Designing a minibinder against a Eubacteriales Ig-like domain

An exposed β-strand edge offers backbone hydrogen bonds, but a partner must also fit the side chains on both faces of the sheet. On this target, an Ig-like domain-containing protein from Eubacteriales, those faces mix aromatic and aliphatic groups with charged ones. All structures and outcomes here are computational predictions, with no experimental check.

Target sequence: MRVVARAIEMIVWFESDGTPHPIRFRLKREDDEWCTINVEKIVTVEKEKLAGNHMYVFRCQSEISGLKRTYELKYEIATCKWILFKV

Starting binder, 71 residues: STREWFLESFEESLRELRAQGKDKDRYLTFSMKYGAELQAEFARLFAQGLPDEERIRKAAEIFDRFIAERQ

Target residues are always labelled as such, and all others belong to the binder. The binder's strand pairs through Y27, T29 and S31 with target F14, V12 and M10. Helix 1 lies across target I11, W13 and I23 to R26, while helix 2 reaches target F14, Y75 and C80. Each round changes the parent, meaning the best design so far.

Round 1. L17M with L28G is predicted to be neutral, so the parent stays. In helix 1, M17 rests against target W13 as leucine does. On the strand, G28 gives up most of its contact with that ring, but S13 and L14 now reach it, which may compensate.

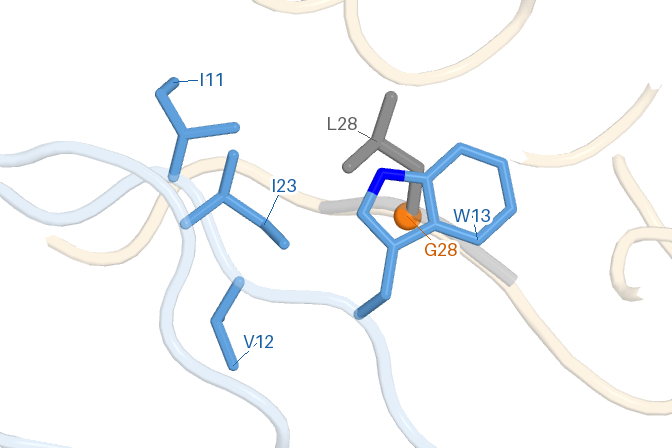
L28G beside target I11, V12, W13 and I23, with the old side chain gray, the new one orange and target residues blue, as in all close-ups. These views use one predicted model apiece and draw its polar contacts as dashes; a bond that most other predictions lack is treated as absent in the text.

Round 2. With S1W, S13F and L17V, computed binding goes down sharply. In the parent, S1 grazes target R26, while S13 and L17 in helix 1 meet target I23 and W13, respectively. The variant cannot be placed reliably on the target, so crowding by the phenylalanine is only a guess.

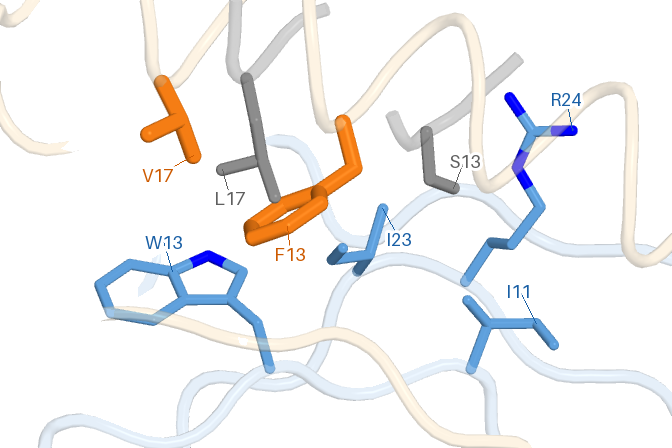
S13F and L17V with target I11, W13, I23 and R24.

Round 3. The combination of L17K, Y27E and M32H underperforms in silico. L17 and Y27 cover target W13 and F14 in the parent, and loop residue M32 brushes target C80. Charges may be poor partners for those aromatic rings, but the variant's binding mode is too uncertain to tell.

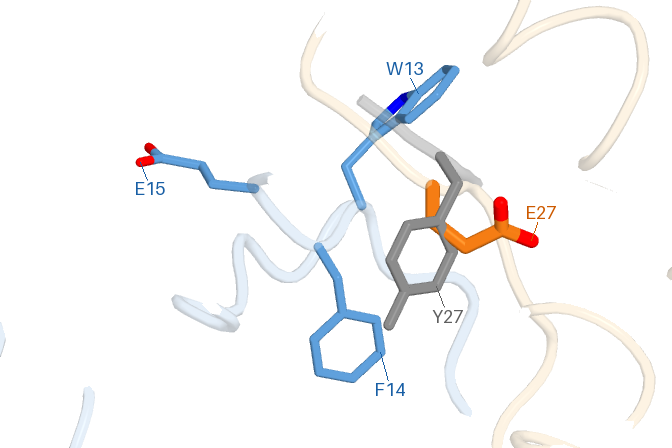
Y27E near target W13, F14 and E15.

Round 4. L17I and K22Q leave computed binding about level and are not kept. Isoleucine preserves the hydrophobic contact with target W13, and loop position 22 loses only a marginal one with the same ring. Position 17 appears to accept several nonpolar shapes.

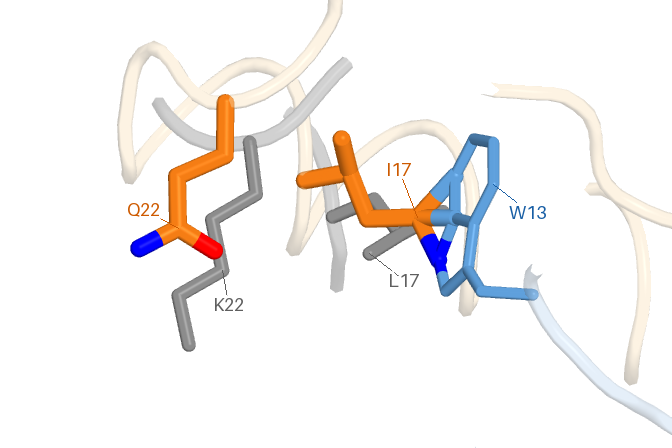
L17I and K22Q beside target W13.

Round 5. M32G, G35A and A36K are expected to enhance affinity greatly, and this design becomes the parent. In helix 2, A35 and K36 both settle against target C80, which their smaller predecessors hardly reach. Loop residue G32 only skims target E9. Closer packing and alanine's greater helix propensity over glycine are plausible reasons, though no change is tested alone.

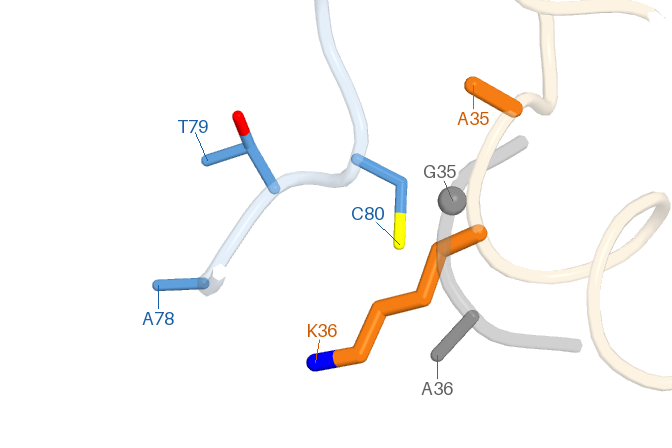
A36K and G35A with target A78, T79 and C80.

Round 6. E12M plus S31E is predicted to be strongly deleterious. M12 in helix 1 still touches target R24 but cannot form the salt bridge. E31 keeps the strand pairing, loses the hydrogen bond to the backbone of target C80, and lies against target V12, Y75 and W82. Either the lost polar bonds or a carboxylate in this largely nonpolar setting could be responsible.

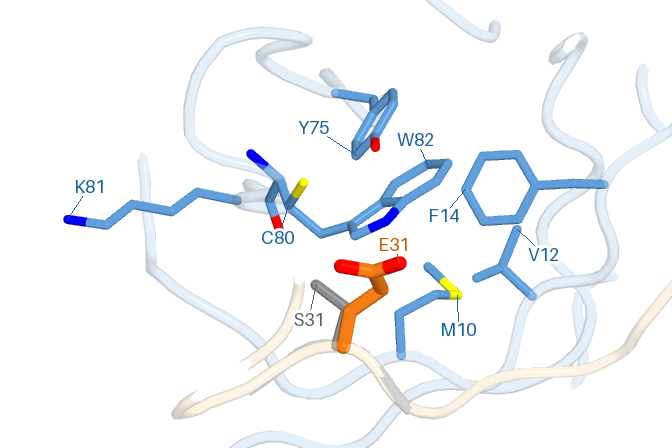
S31E among target M10, V12, Y75, C80 and W82.

Round 7. S9N and E37D are expected to reduce affinity. N9 in helix 1 retains serine's contacts with target I11 and R24, including the hydrogen bond to the arginine. That arginine gains a salt bridge from E16 but loses contact with W5. Since position 37 in helix 2 has no steady target contact, disturbed packing around position 9 is a possible cause.

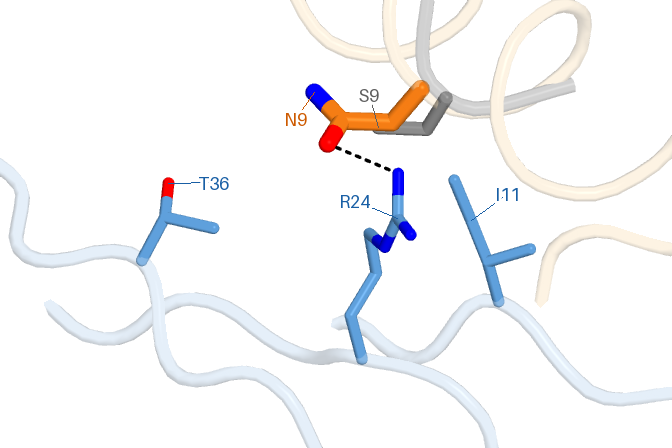
S9N with target I11, R24 and T36.

Round 8. The design carrying S13E, L28M and K36I underperforms by a wide margin in silico. Each change adds a contact: E13 a salt bridge to target R24, M28 packing with target I11, and I36 packing with target T79. However, W5 loses its hydrogen bond to target T36, and S9 its packing against target R24. The larger residues may displace helix 1.

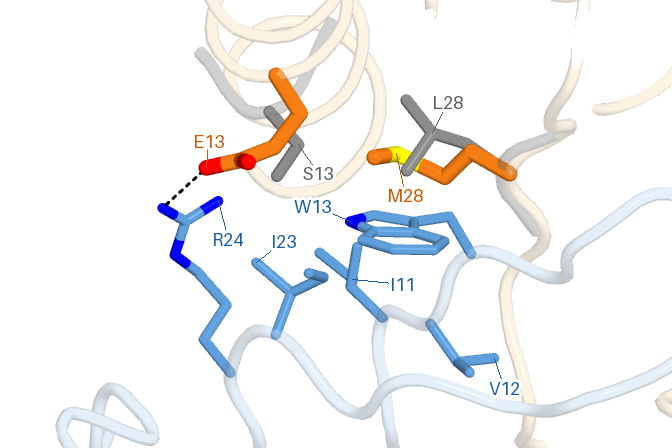
L28M and S13E near target I11, W13, I23 and R24.

Round 9. After L17I and T29V, computed binding falls steeply. Both positions keep their contacts, including the strand pairing with target V12, although W5 loses its hydrogen bond to target T36 and S13 leaves target I23. L17I is tolerated in round 4, so suspicion falls on replacing threonine's hydroxyl with a methyl. The local contacts do not show why.

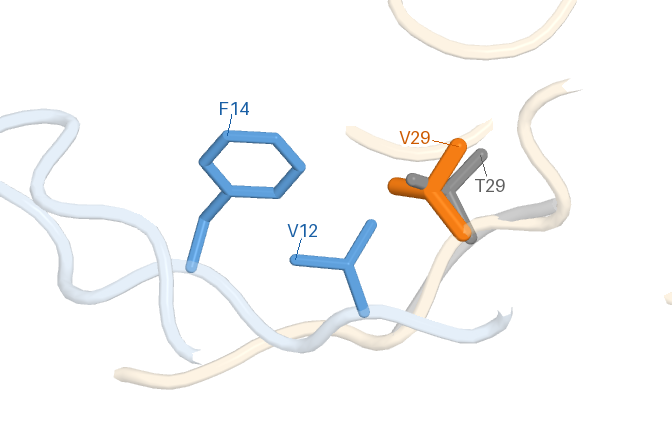
T29V beside target V12 and F14.

Round 10. S13A with R55I outperforms the parent in silico, and both changes are carried forward. A13 stays against target I23 and F6 gains contact with target I11, although D25 loses its backbone bond to target S16. Alanine, being small, nonpolar and helix-favoring, may seat helix 1 better. I55 in helix 3 makes no steady target contact but could contribute through the fold.

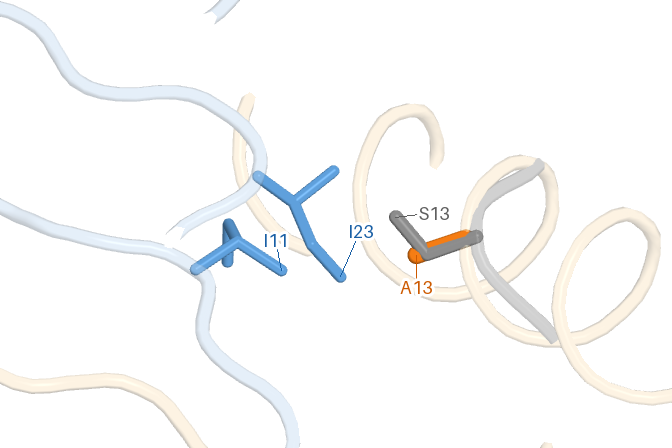
S13A with target I11 and I23.

Round 11. K33E and Q39H are predicted to be neutral, leaving the parent in place. H39 in helix 2 sits against target F14 and C80 like glutamine but lacks its hydrogen bond to target Y75, suggesting that this bond is dispensable. Loop position 33 stays off the interface.

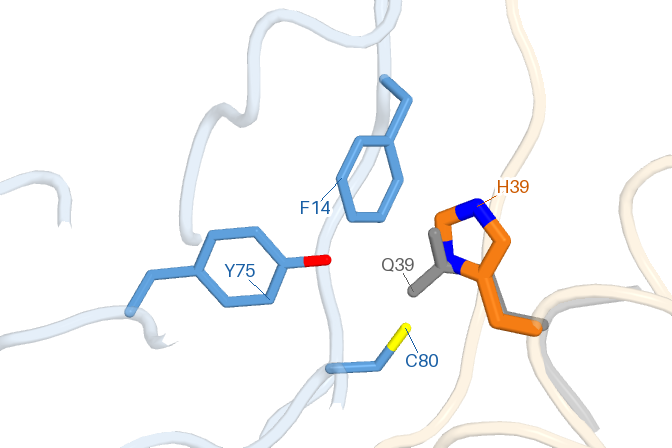
Q39H among target F14, Y75 and C80.

Round 12. Y27M with L28E is expected to reduce affinity substantially. M27 maintains both the backbone bond and the packing with target F14, whereas E28 largely loses target W13, and A13 parts from target I23. Because glycine is tolerated at position 28 in round 1, the cost may come from a charge near nonpolar residues, or from losing the ring of Y27.

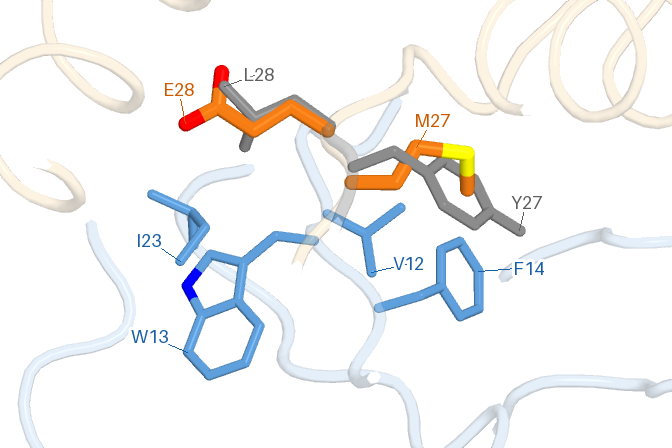
Y27M and L28E along target V12, W13, F14 and I23.

Round 13. With E12A, A13Q and D25L, computed binding goes down. A12 forfeits the salt bridge to target R24, while Q13 still meets target I23. In the loop, L25 moves onto target W13 as binder R26 leaves it. The missing salt bridge echoes round 6, but the larger residue at 13 and the rearranged loop are also candidates.

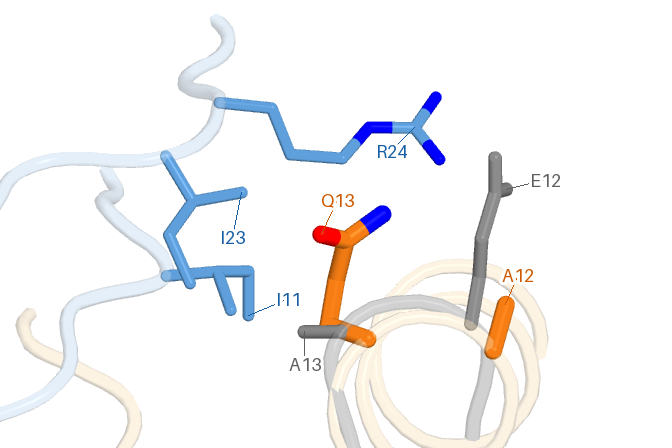
A13Q and E12A with target I11, I23 and R24.

Round 14. A43K and D52V make little difference in silico and are dropped. These positions, in helices 2 and 3, have no lasting contact with the target before or after. Elsewhere, D25 regains its backbone bond to target S16 without evident benefit.

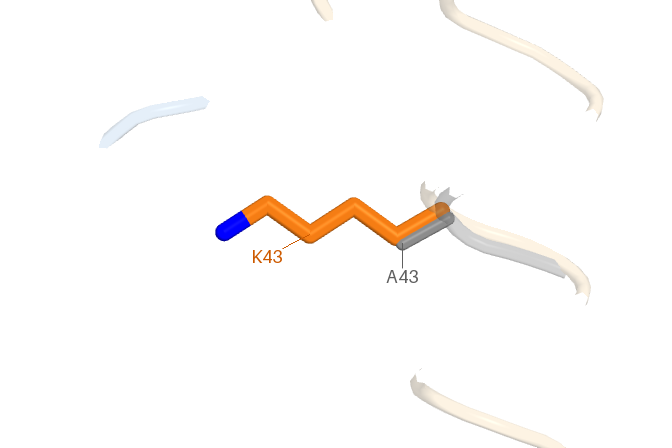
A43K, with no target residue close enough to draw.

Round 15. S9D and Q39I together are predicted to be highly deleterious. D9 and E16 form salt bridges with target R24, yet W5 loses packing with target R24 and T36, and F6 leaves target I11. I39 lacks the hydrogen bond to target Y75, as does the tolerated histidine of round 11. The resemblance to round 7 points tentatively to position 9.

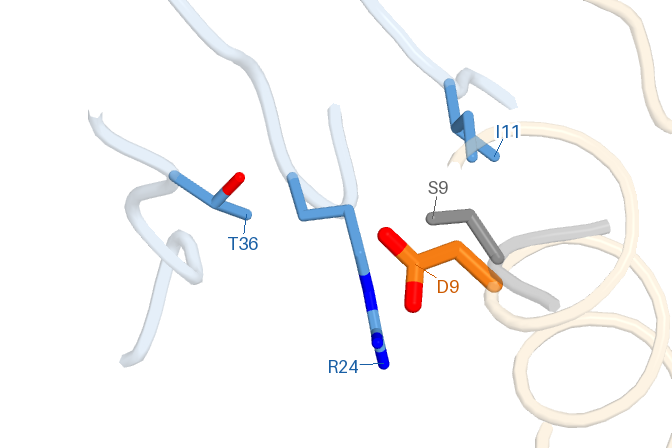
S9D near target I11, R24 and T36.

Round 16. T2Y, F6M and S31V send computed binding far down. In helix 1, Y2 lies against target E9 and R26 without threonine's hydrogen bond to the arginine, and M6 scarcely reaches target I11. V31 exchanges the hydrogen bond to the backbone of target C80 for contact with target V12 and W82. Added packing seems a poor substitute for these interactions, though the effects cannot be separated.

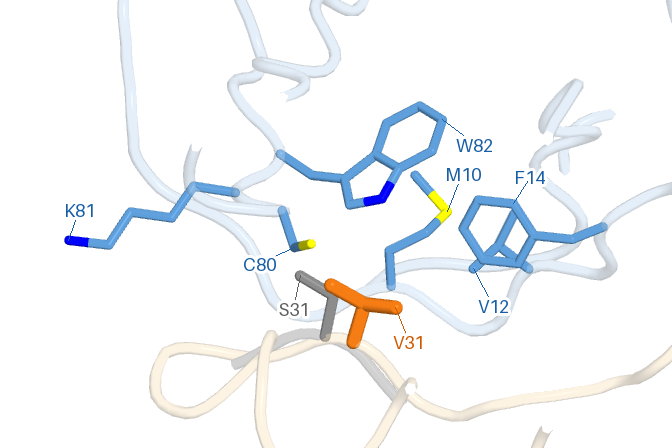
S31V among target M10, V12, C80 and W82.

Round 17. D25R with K36I is expected to leave affinity about the same, and the parent is retained. R25 makes contact with target S16. I36 loses lysine's hydrogen bond to the backbone of target A78 but covers target T79 and C80. This suggests that packing suffices here, and that the drop in round 8 owes more to S13E or L28M.

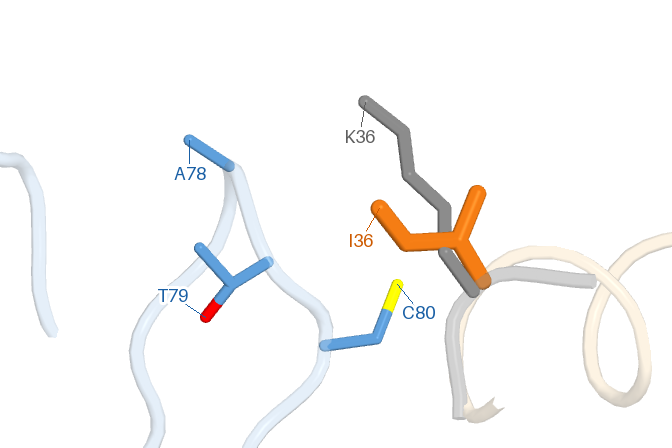
K36I beside target A78, T79 and C80.

Round 18. The variant with A13L and F30M underperforms heavily in silico. L13 extends beyond target I23 to target I11 and R24, while S9 and strand residue M30 both lose target I11. Leucine may crowd the helix, or methionine may fail to fill the space left by the phenyl ring.

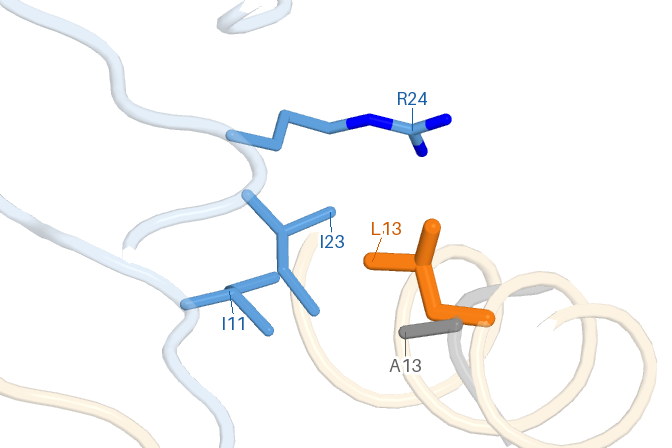
A13L with target I11, I23 and R24.

Round 19. W5V and K36T are expected to reduce affinity greatly. W5 spans target I11, R24, F25, R26 and T36, whereas valine keeps only a faint contact with target T36. T2 also loses its hydrogen bond to target R26. At binder position 36, threonine bonds to the backbone of target T79 instead of A78 and leaves target C80. Losing the broad indole ring is the likeliest cause, though both changes may count.

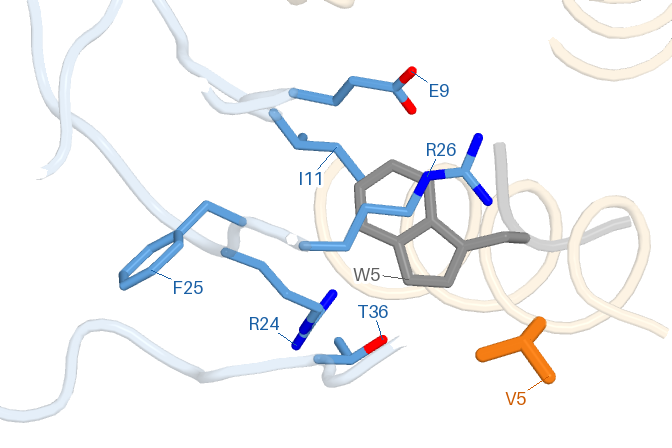
W5V among target I11, R24, F25, R26 and T36.

The best design is the parent from round 10, carrying S13A, M32G, G35A, A36K and R55I. It far outperforms the starting binder in silico, and its interface is predicted with confidence.

Final sequence: STREWFLESFEEALRELRAQGKDKDRYLTFSGKYAKELQAEFARLFAQGLPDEEIIRKAAEIFDRFIAERQ

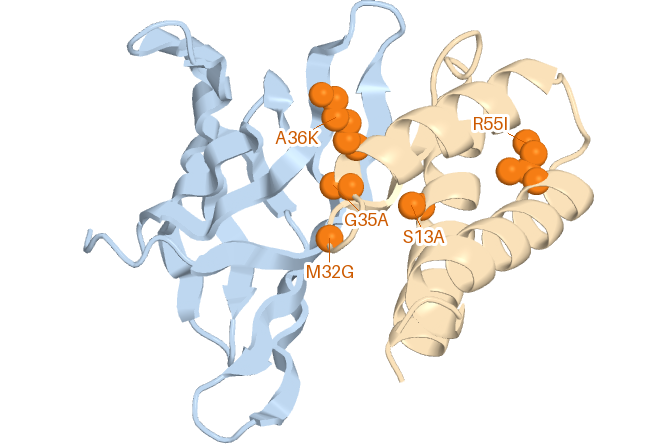
The final complex, with the target pale blue, the binder pale orange and side chains that differ from the start as orange spheres.

The predictions favor a binder that pairs its strand with target M10, V12 and F14 and flanks it with close-fitting helices. Because every round combines changes, preferences at single positions are inferences. On the strand, the favored set is aromatic Y27 and F30, threonine at 29, and a small hydroxyl at 31 to bond with the backbone of target C80. Helix 1 does best with tryptophan at 5, small residues at 9 and 13, and E12 paired with target R24, while position 17 accepts leucine, isoleucine or methionine against target W13. In helix 2, the predictions favor covering target C80 with alanine at 35, lysine or isoleucine at 36, and glutamine or histidine at 39.

They argue against larger side chains at 9, 13 and 31, acidic residues on the strand, and extra salt bridges to target R24 that come at the expense of the contacts made by W5.